User: The target is a bacterial acetyltransferase (GNAT) family protein: MNIKLSTRRNLTLNNILPLYRANEWSAADKPDVLLSALTNSHSLITAWDGDNLVGLGNAISDGHLGVYYPHLLVHPSYQGRGIGYMIMNKMQEIYGGFHMQMLTADGKAIAFYKKIGFERAGQTEPMWIYSGGEH

The starting nanobody, numbered sequentially rather than by an antibody scheme, is: DVQLQESGGGLVQAGGSLRLSCAASGSVDSLFLMGWWRQAPGKEREFVARIMNDGSTALADSVKGRFTISIDSAENTLALQMNRLKPEDTAVYYCFADSEDEYWGQGTQVTVSS

Computed backbone of the complex, before any changes:
């Protein structure tokens, strides 16, 4: 089993939509917006099994002080194989020395990120105006 | 299947140092990270430090500058060097490793007296 990481930005809708739909992420309901968001990220790390996209993670950053990780996902058939750690290792090479690394997480993702060293932000609460789907 | 064995805990005066060790055996080539967590009486278990298989490290803010995490790849031994210890560092320290499954040691007591 050879999973290869890439930083190339030559993604297509045919690459990303199967991955997002398999994870049931509502971002797949706005495919052109999703593709633009991923390709315009400060960093985009993709994971491949041959020609099949099996994981990705992106980052939004000023390049100096802070970074936010909007998406990290792995195809359900490939979960439990360390692909999320491989992607986050690459992110730590870029952002590990930054003042602030931020994300939001739910479910099993909370435990995954805690193992990497993320914590709840003490007395600080994340704030958002959220317009995502709820079905 | 991975087995973790901690050592090096004990009683130390404030300002002192201790070095914890964790020997890993079994299917260690599959590990993605190793680390240390601690649990003080009446508190939840909390993150202390971790090292990933690429060598990158992270430490909790409360121990940065005082603790150092390292690994001896030849012996598969994780170490936590703890300097300038404070009474609030008193806890049971657990070695932790992650792959497809989580692995925890049995814990070693660190007590820092004032």
């Amino acid at each position: 089993m050879n999973i290869k990481l890439s930083t190339r930005r030559n993604l297509t809708l045919n690459n990303i939509l199967p991955l997002y739909r398999a994870n049931e992420w509502s971002a797949a309901d706005k495919p052109d917006v999703l593709l633009s968001a991923l390709t315009n990220s400060h960093s985009l790390i993709t994971a491949w099994d041959g020609d099949n996209l099996v994981g990705l993670g992106n980052a939004i950053s000023d390049g100096h002080l802070g970074v936010y990780y909007p998406h990290l996902l792995v195809h359900p058939s490939y979960q439990g194989r360390g692909i999320g750690y491989m992607i986050m290792n690459k992110m730590q090479e870029i952002y590990g020395g930054f003042h602030m690394q931020m994300l939001t997480a739910d479910g099993k993702a909370i435990a995954f990120y805690k193992k990497i060293g993320f914590e709840r932000a003490g007395q600080t609460e994340p704030m958002w105006i959220y317009s995502g789907g709820e079905h | 299947d991975v087995q973790l064995q901690e050592s090096g805990g004990g009683l130390v005066q404030a300002g002192g140092s201790l070095r914890l060790s964790c020997a890993a055996s079994g299917s260690v080539d599959s590990l993605f990270l190793m680390g240390w967590w601690r649990q003080a009486p009446g508190k939840e278990r909390e993150f202390v430090a971790r090292i990933m298989n690429d060598g990158s490290t992270a430490l909790a803010d409360s121990v940065k500058g005082r603790f150092t995490i390292s690994i001896d790849s030849a012996e598969n031994t994780l170490a936590l060097q703890m300097n300038r210890l404070k009474p609030e560092d008193t806890a049971v320290y657990y070695c932790f490793a992650d792959s497809e499954d989580e692995y925890w040691g049995q814990g070693t007591q660190v007590t820092v007296s004032s």

Advisor: All structures and outcomes here are computed by structure prediction, with no laboratory measurement behind them.

User: What does M52L do in the binder's CDR2?

Advisor: It is predicted to impair binding. M52 rests against target N89 and I116, while the leucine variant has no reliable pose. Flexible methionine may fit this setting more easily than branched leucine. The starting design stays.

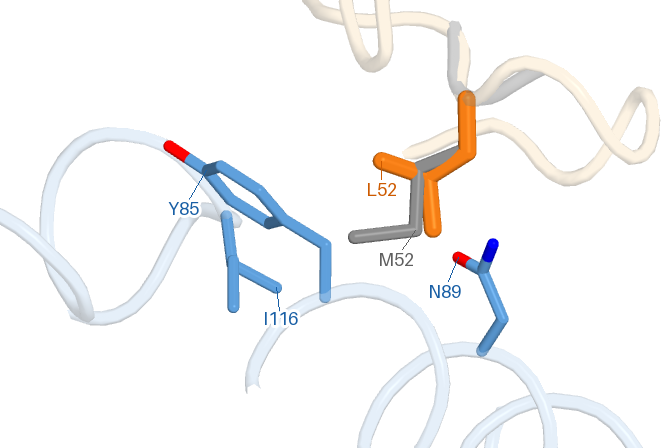
M52L laid onto the earlier pose near target Y85, N89 and I116, with the old side chain gray, the new one orange and target residues blue. Dashes in these pictures mark polar contacts in a single prediction; the discussion ignores those that don't recur across predictions.

User: What about F32R, in CDR1?

Advisor: Predicted binding is reduced, so the edit is dropped. The F32 ring lies against target R81, G82 and Y85, and with arginine the binder's placement becomes uncertain. Losing the ring and bringing a positive charge near R81 could both hurt.

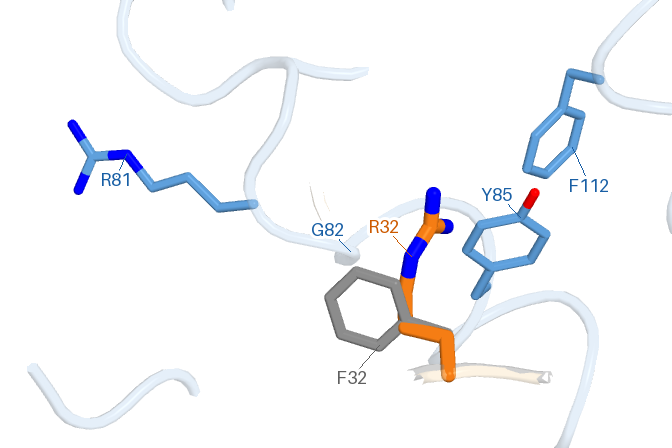
F32R laid onto the earlier pose, with target R81, G82, Y85 and F112.

User: And F32L with F96L, in CDR3?

Advisor: The modelled interaction gets weaker, and neither edit is kept. F32 covers the target's R81 patch and F96 leans on target K115. Leucine remains hydrophobic but offers no flat face, which may matter at either site. The variant's pose is too uncertain to say more.

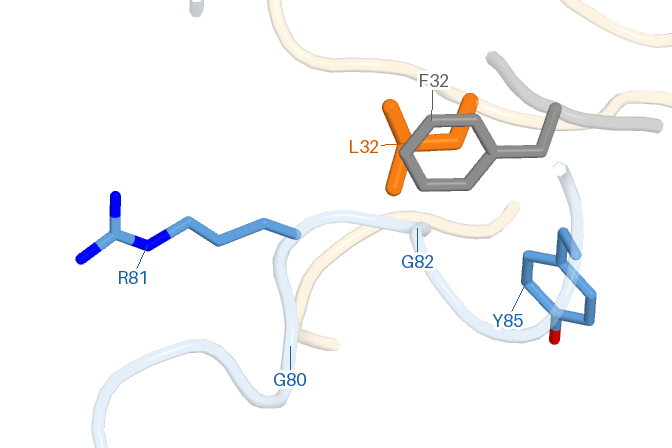
F32L beside target G80, R81, G82 and Y85.

User: The next step combines F32Y, A58M and E100I. What happens?

Advisor: Together they are predicted to impair binding, leaving the starting design in place. Tyrosine preserves the ring at 32, while A58 in CDR2 and E100 in CDR3, which only graze target I116 and G80 respectively, become large hydrophobic residues. No dependable pose emerges, and no single edit can be blamed.

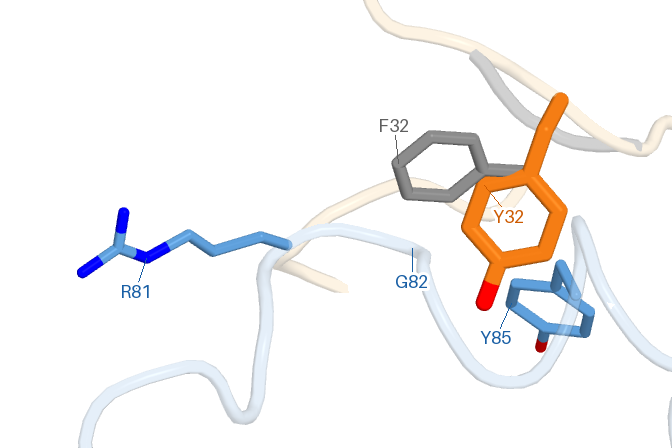
F32Y laid onto the earlier pose, with target R81, G82 and Y85.

User: What if F32Y is paired with D98E, in CDR3?

Advisor: Predicted binding is improved, making this the best design so far. Y32 keeps the phenylalanine's contacts and adds target G80. E98 retains the aspartate's hydrogen bond to target Y85 and salt bridge to K115, though it no longer lies snugly against that lysine.

Elsewhere, framework F47 gains contact with target K114 and K115, binder R50 trades target I116 for a hydrogen bond to N89, and M52 leaves N89. The longer acid may let the binder settle differently, but the two edits are not separated here.

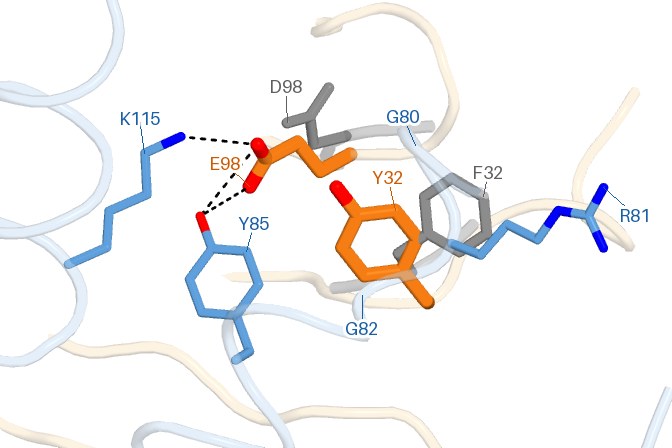
F32Y and D98E, with the old binder laid onto the new pose, near target G80, R81, G82, Y85 and K115.

User: Building on that, what does D54G do in CDR2?

Advisor: The modelled interaction gets much stronger, and the edit is carried forward. D54 has no stable contact in the preceding design, and G54 only brushes target N89. However, binder R50 now hydrogen bonds to target Q92 and the I116 backbone, and Y32 to the G82 backbone. Y32 lets go of G80, and F47 of K114 and K115.

The benefit therefore seems indirect. Glycine may free the loop, and it removes a negative charge that sits near target E93 in the starting design.

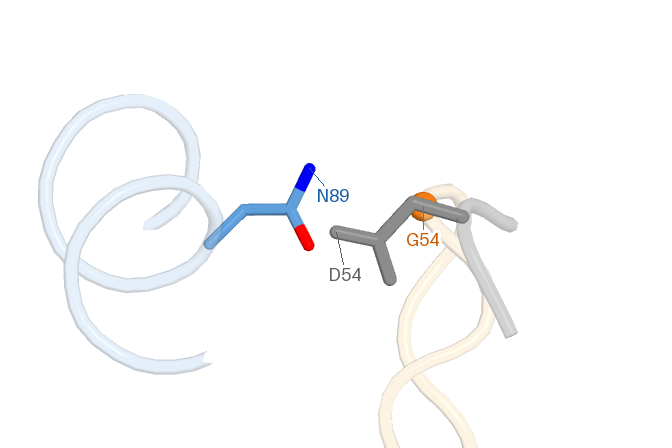
D54G near target N89, with the old binder laid onto the new pose.

User: How about L33I in CDR1 with N53R in CDR2?

Advisor: This pair is predicted to impair binding and is set aside. Residue 33 still sits against target Y85, and residue 53 still just skims N89. Binder Y32 loses its hydrogen bond to the target G82 backbone, but the contacts offer little else to explain the result.

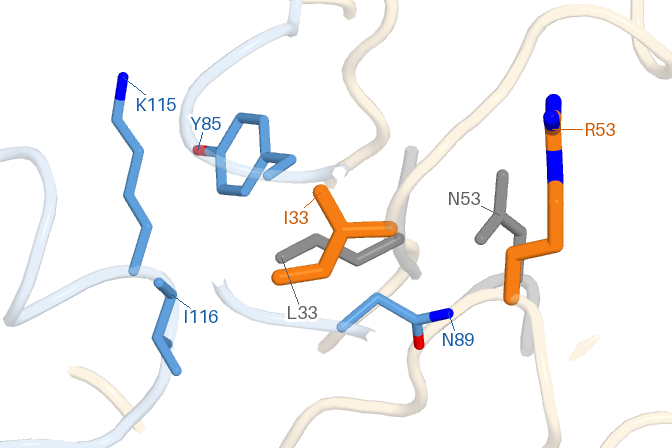
L33I and N53R, with target Y85, N89, K115 and I116.

User: What comes of S56H, A58L and F96K?

Advisor: Predicted binding is sharply reduced, so all are discarded. In CDR2, S56 and A58 lightly touch target Q92 and I116 respectively, and bulkier residues might crowd them. F96K replaces a ring against target K115 with a like charge, a plausible source of repulsion. Without a trustworthy pose, these remain guesses.

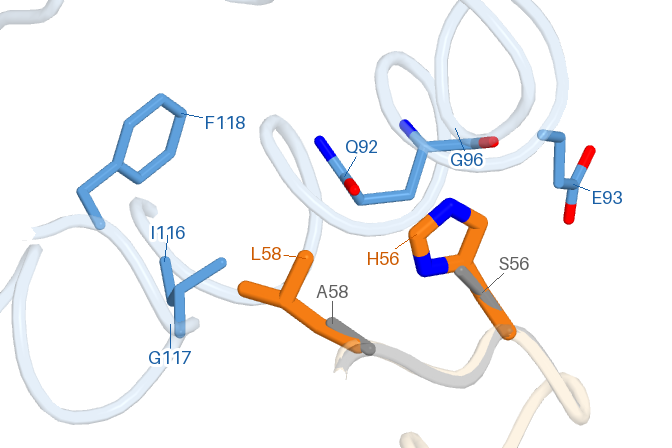
S56H and A58L laid onto the earlier pose, with target Q92, E93, G96, I116, G117 and F118.

User: And L31F in CDR1, together with L33I and M52L?

Advisor: The combination is predicted to improve binding and becomes the best design so far. Residue 31 has no lasting target contact before or after. I33 reaches target K115 as well as Y85, and L52 shifts from methionine's N89 and Q92 to Y85 and N89. The binder's S56 backbone gains a hydrogen bond to N89. Meanwhile Y32 and R50 lose their bonds to G82 and Q92, and E98 sits less closely against K115.

Better hydrophobic enclosure of Y85 may outweigh those losses. Both L33I and M52L appear in earlier losing variants, so their value seems to depend on their surroundings.

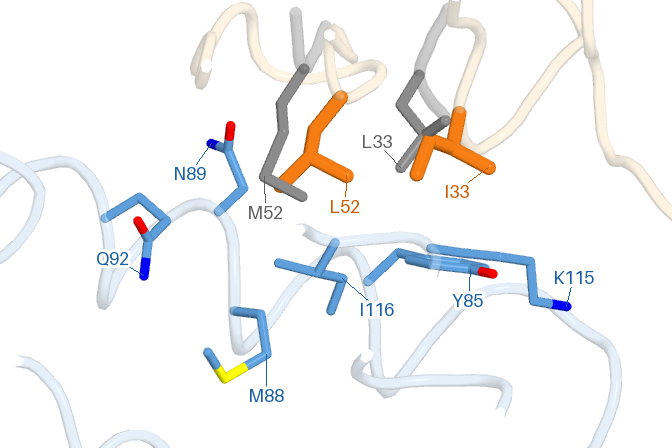
M52L and L33I, with target Y85, M88, N89, Q92, K115 and I116.

User: What does Y32N do?

Advisor: The modelled interaction gets weaker, so Y32 stays. Asparagine keeps target Y85 but gives up R81 and G82. Binder L52 also loses Y85 and S56 its backbone bond to N89, although R50 regains Q92. A small polar side chain probably cannot cover this patch as a ring does.

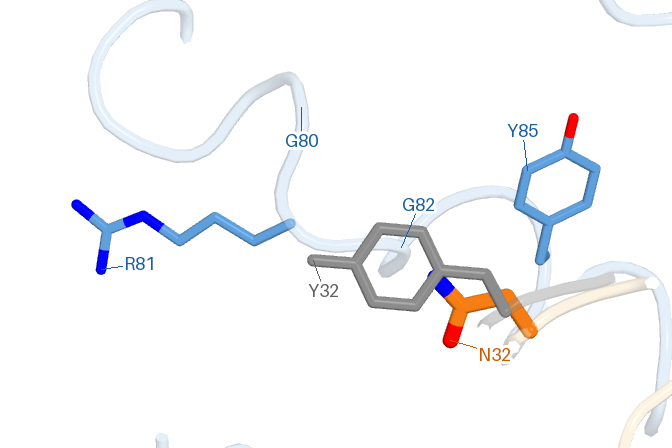
Y32N beside target G80, R81, G82 and Y85.

User: What about E98K?

Advisor: Predicted binding is greatly reduced, and the glutamate is retained. E98 hydrogen bonds to target Y85 and forms a salt bridge with K115, whereas the lysine variant cannot be placed reliably. Reversing the charge likely turns attraction to K115 into repulsion.

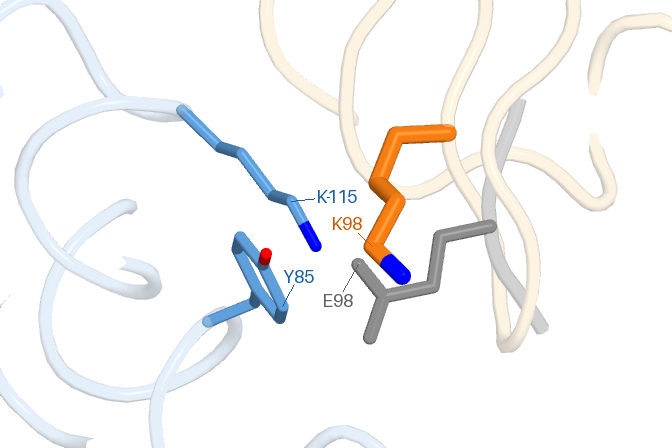
E98K with target Y85 and K115.

User: How do G54S and E100R fare together?

Advisor: They are predicted to impair binding severely and are not kept. S54 gains a hydrogen bond to target N89, binder S56 bonds to N89 through its side chain instead of its backbone, and E98 moves closer against K115. R100 grazes target Q79 as well as G80. These contacts do not explain the loss. Serine may restrict the loop, or arginine may be unwelcome near the target's positive R81.

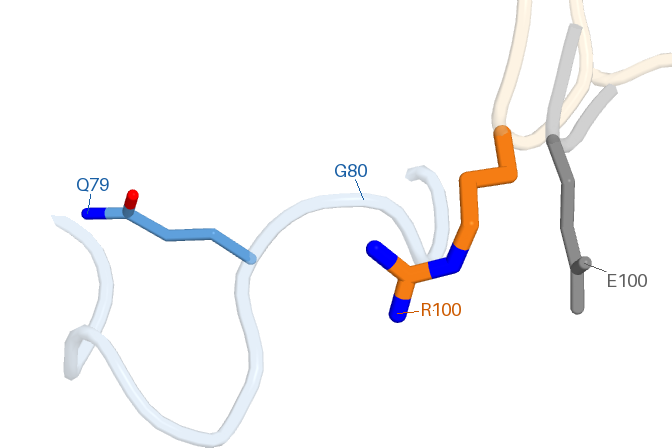
E100R near target Q79 and G80.

User: What happens with I33V, R50Q and G54Q?

Advisor: The modelled interaction gets far weaker, and the best design so far stands. Valine shortens the side chain touching target Y85 and K115. Glutamine at 50 lacks the reach and charge of the arginine that bonds to the target I116 backbone, and at 54 it replaces the flexible glycine. Any of these could contribute, and the variant has no credible pose to distinguish them.

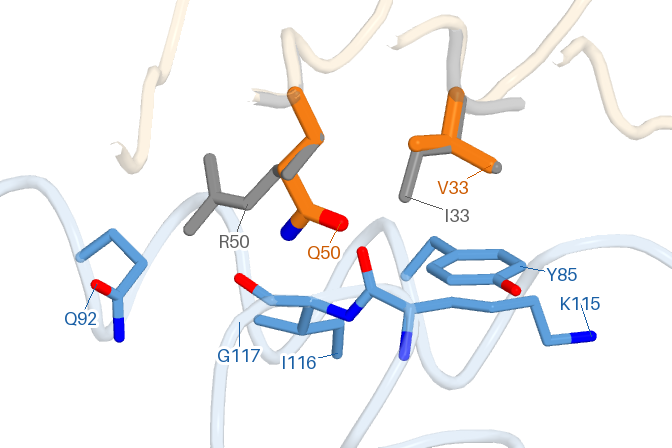
R50Q and I33V laid onto the earlier pose, with target Y85, Q92, K115, I116 and G117.

User: And S56T?

Advisor: Predicted binding is improved, and the edit is adopted. S56 touches target Q92 and bonds to N89 through its backbone. T56 keeps both, adds a side-chain hydrogen bond to N89, and nestles against N89 and E93. Binder R50 also recovers its bond to Q92. The extra methyl group probably fills space along the helix while orienting the hydroxyl.

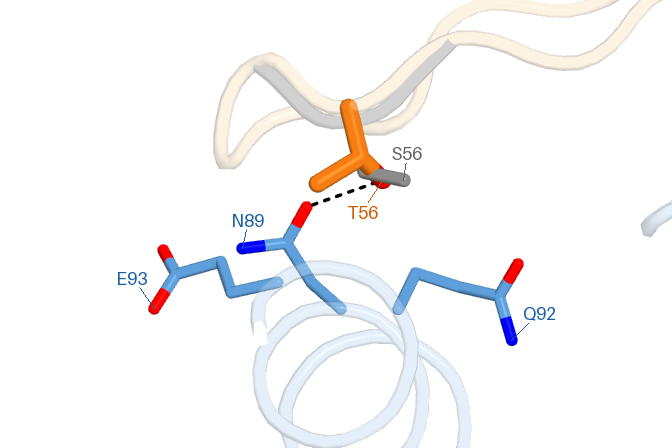
S56T with target N89, Q92 and E93.

User: What does Y32F do now?

Advisor: Predicted binding is essentially unchanged, so Y32 remains. Phenylalanine covers the same target R81, G82 and Y85, and adds G80. The ring appears to matter more than the hydroxyl, which hints that D98E drives the earlier paired gain, though the background differs.

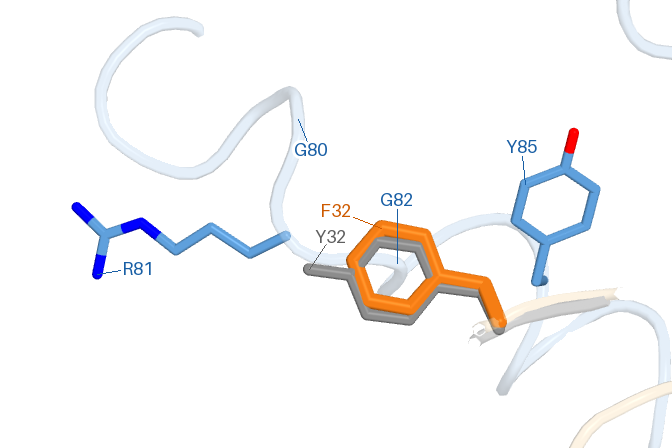
Y32F beside target G80, R81, G82 and Y85.

User: Which design is best overall?

Advisor: The one carrying L31F, F32Y, L33I, M52L, D54G, S56T and D98E has a confidently modelled interface and far better predicted binding than the start: DVQLQESGGGLVQAGGSLRLSCAASGSVDSFYIMGWWRQAPGKEREFVARILNGGTTALADSVKGRFTISIDSAENTLALQMNRLKPEDTAVYYCFAESEDEYWGQGTQVTVSS

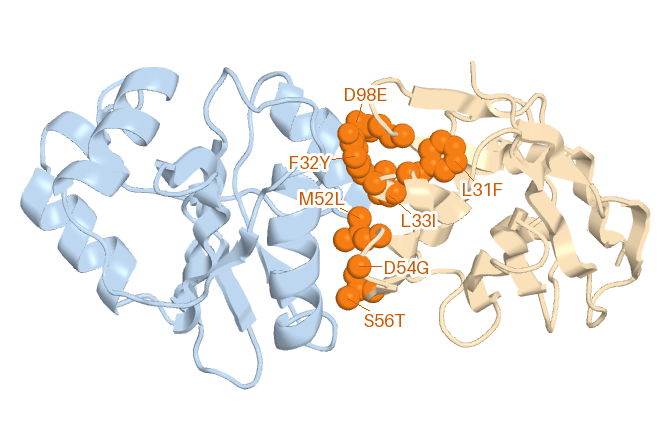
The final complex, with the target pale blue, the binder pale orange and side chains that differ from the start as orange spheres.

User: What does this target want from a binder?

Advisor: The predictions favor an aromatic ring at binder position 32 over target R81, G82 and Y85, with hydrophobic residues at 33 and 52 around Y85. Target K115 is met by the acids E98 and E102 and the rings of W37 and F96, while F47 covers target I116 and G117. In CDR2 they favor glycine at 54 and threonine at 56, against target N89, Q92 and E93, with R50 bridging Q92 and the I116 backbone.

They disfavor losing the ring at 32 or putting a positive charge at 98, facing K115. Lysine at 96, bulk at 58, arginine at 100 and replacing R50 or G54 also look risky, though that evidence comes only from combined edits.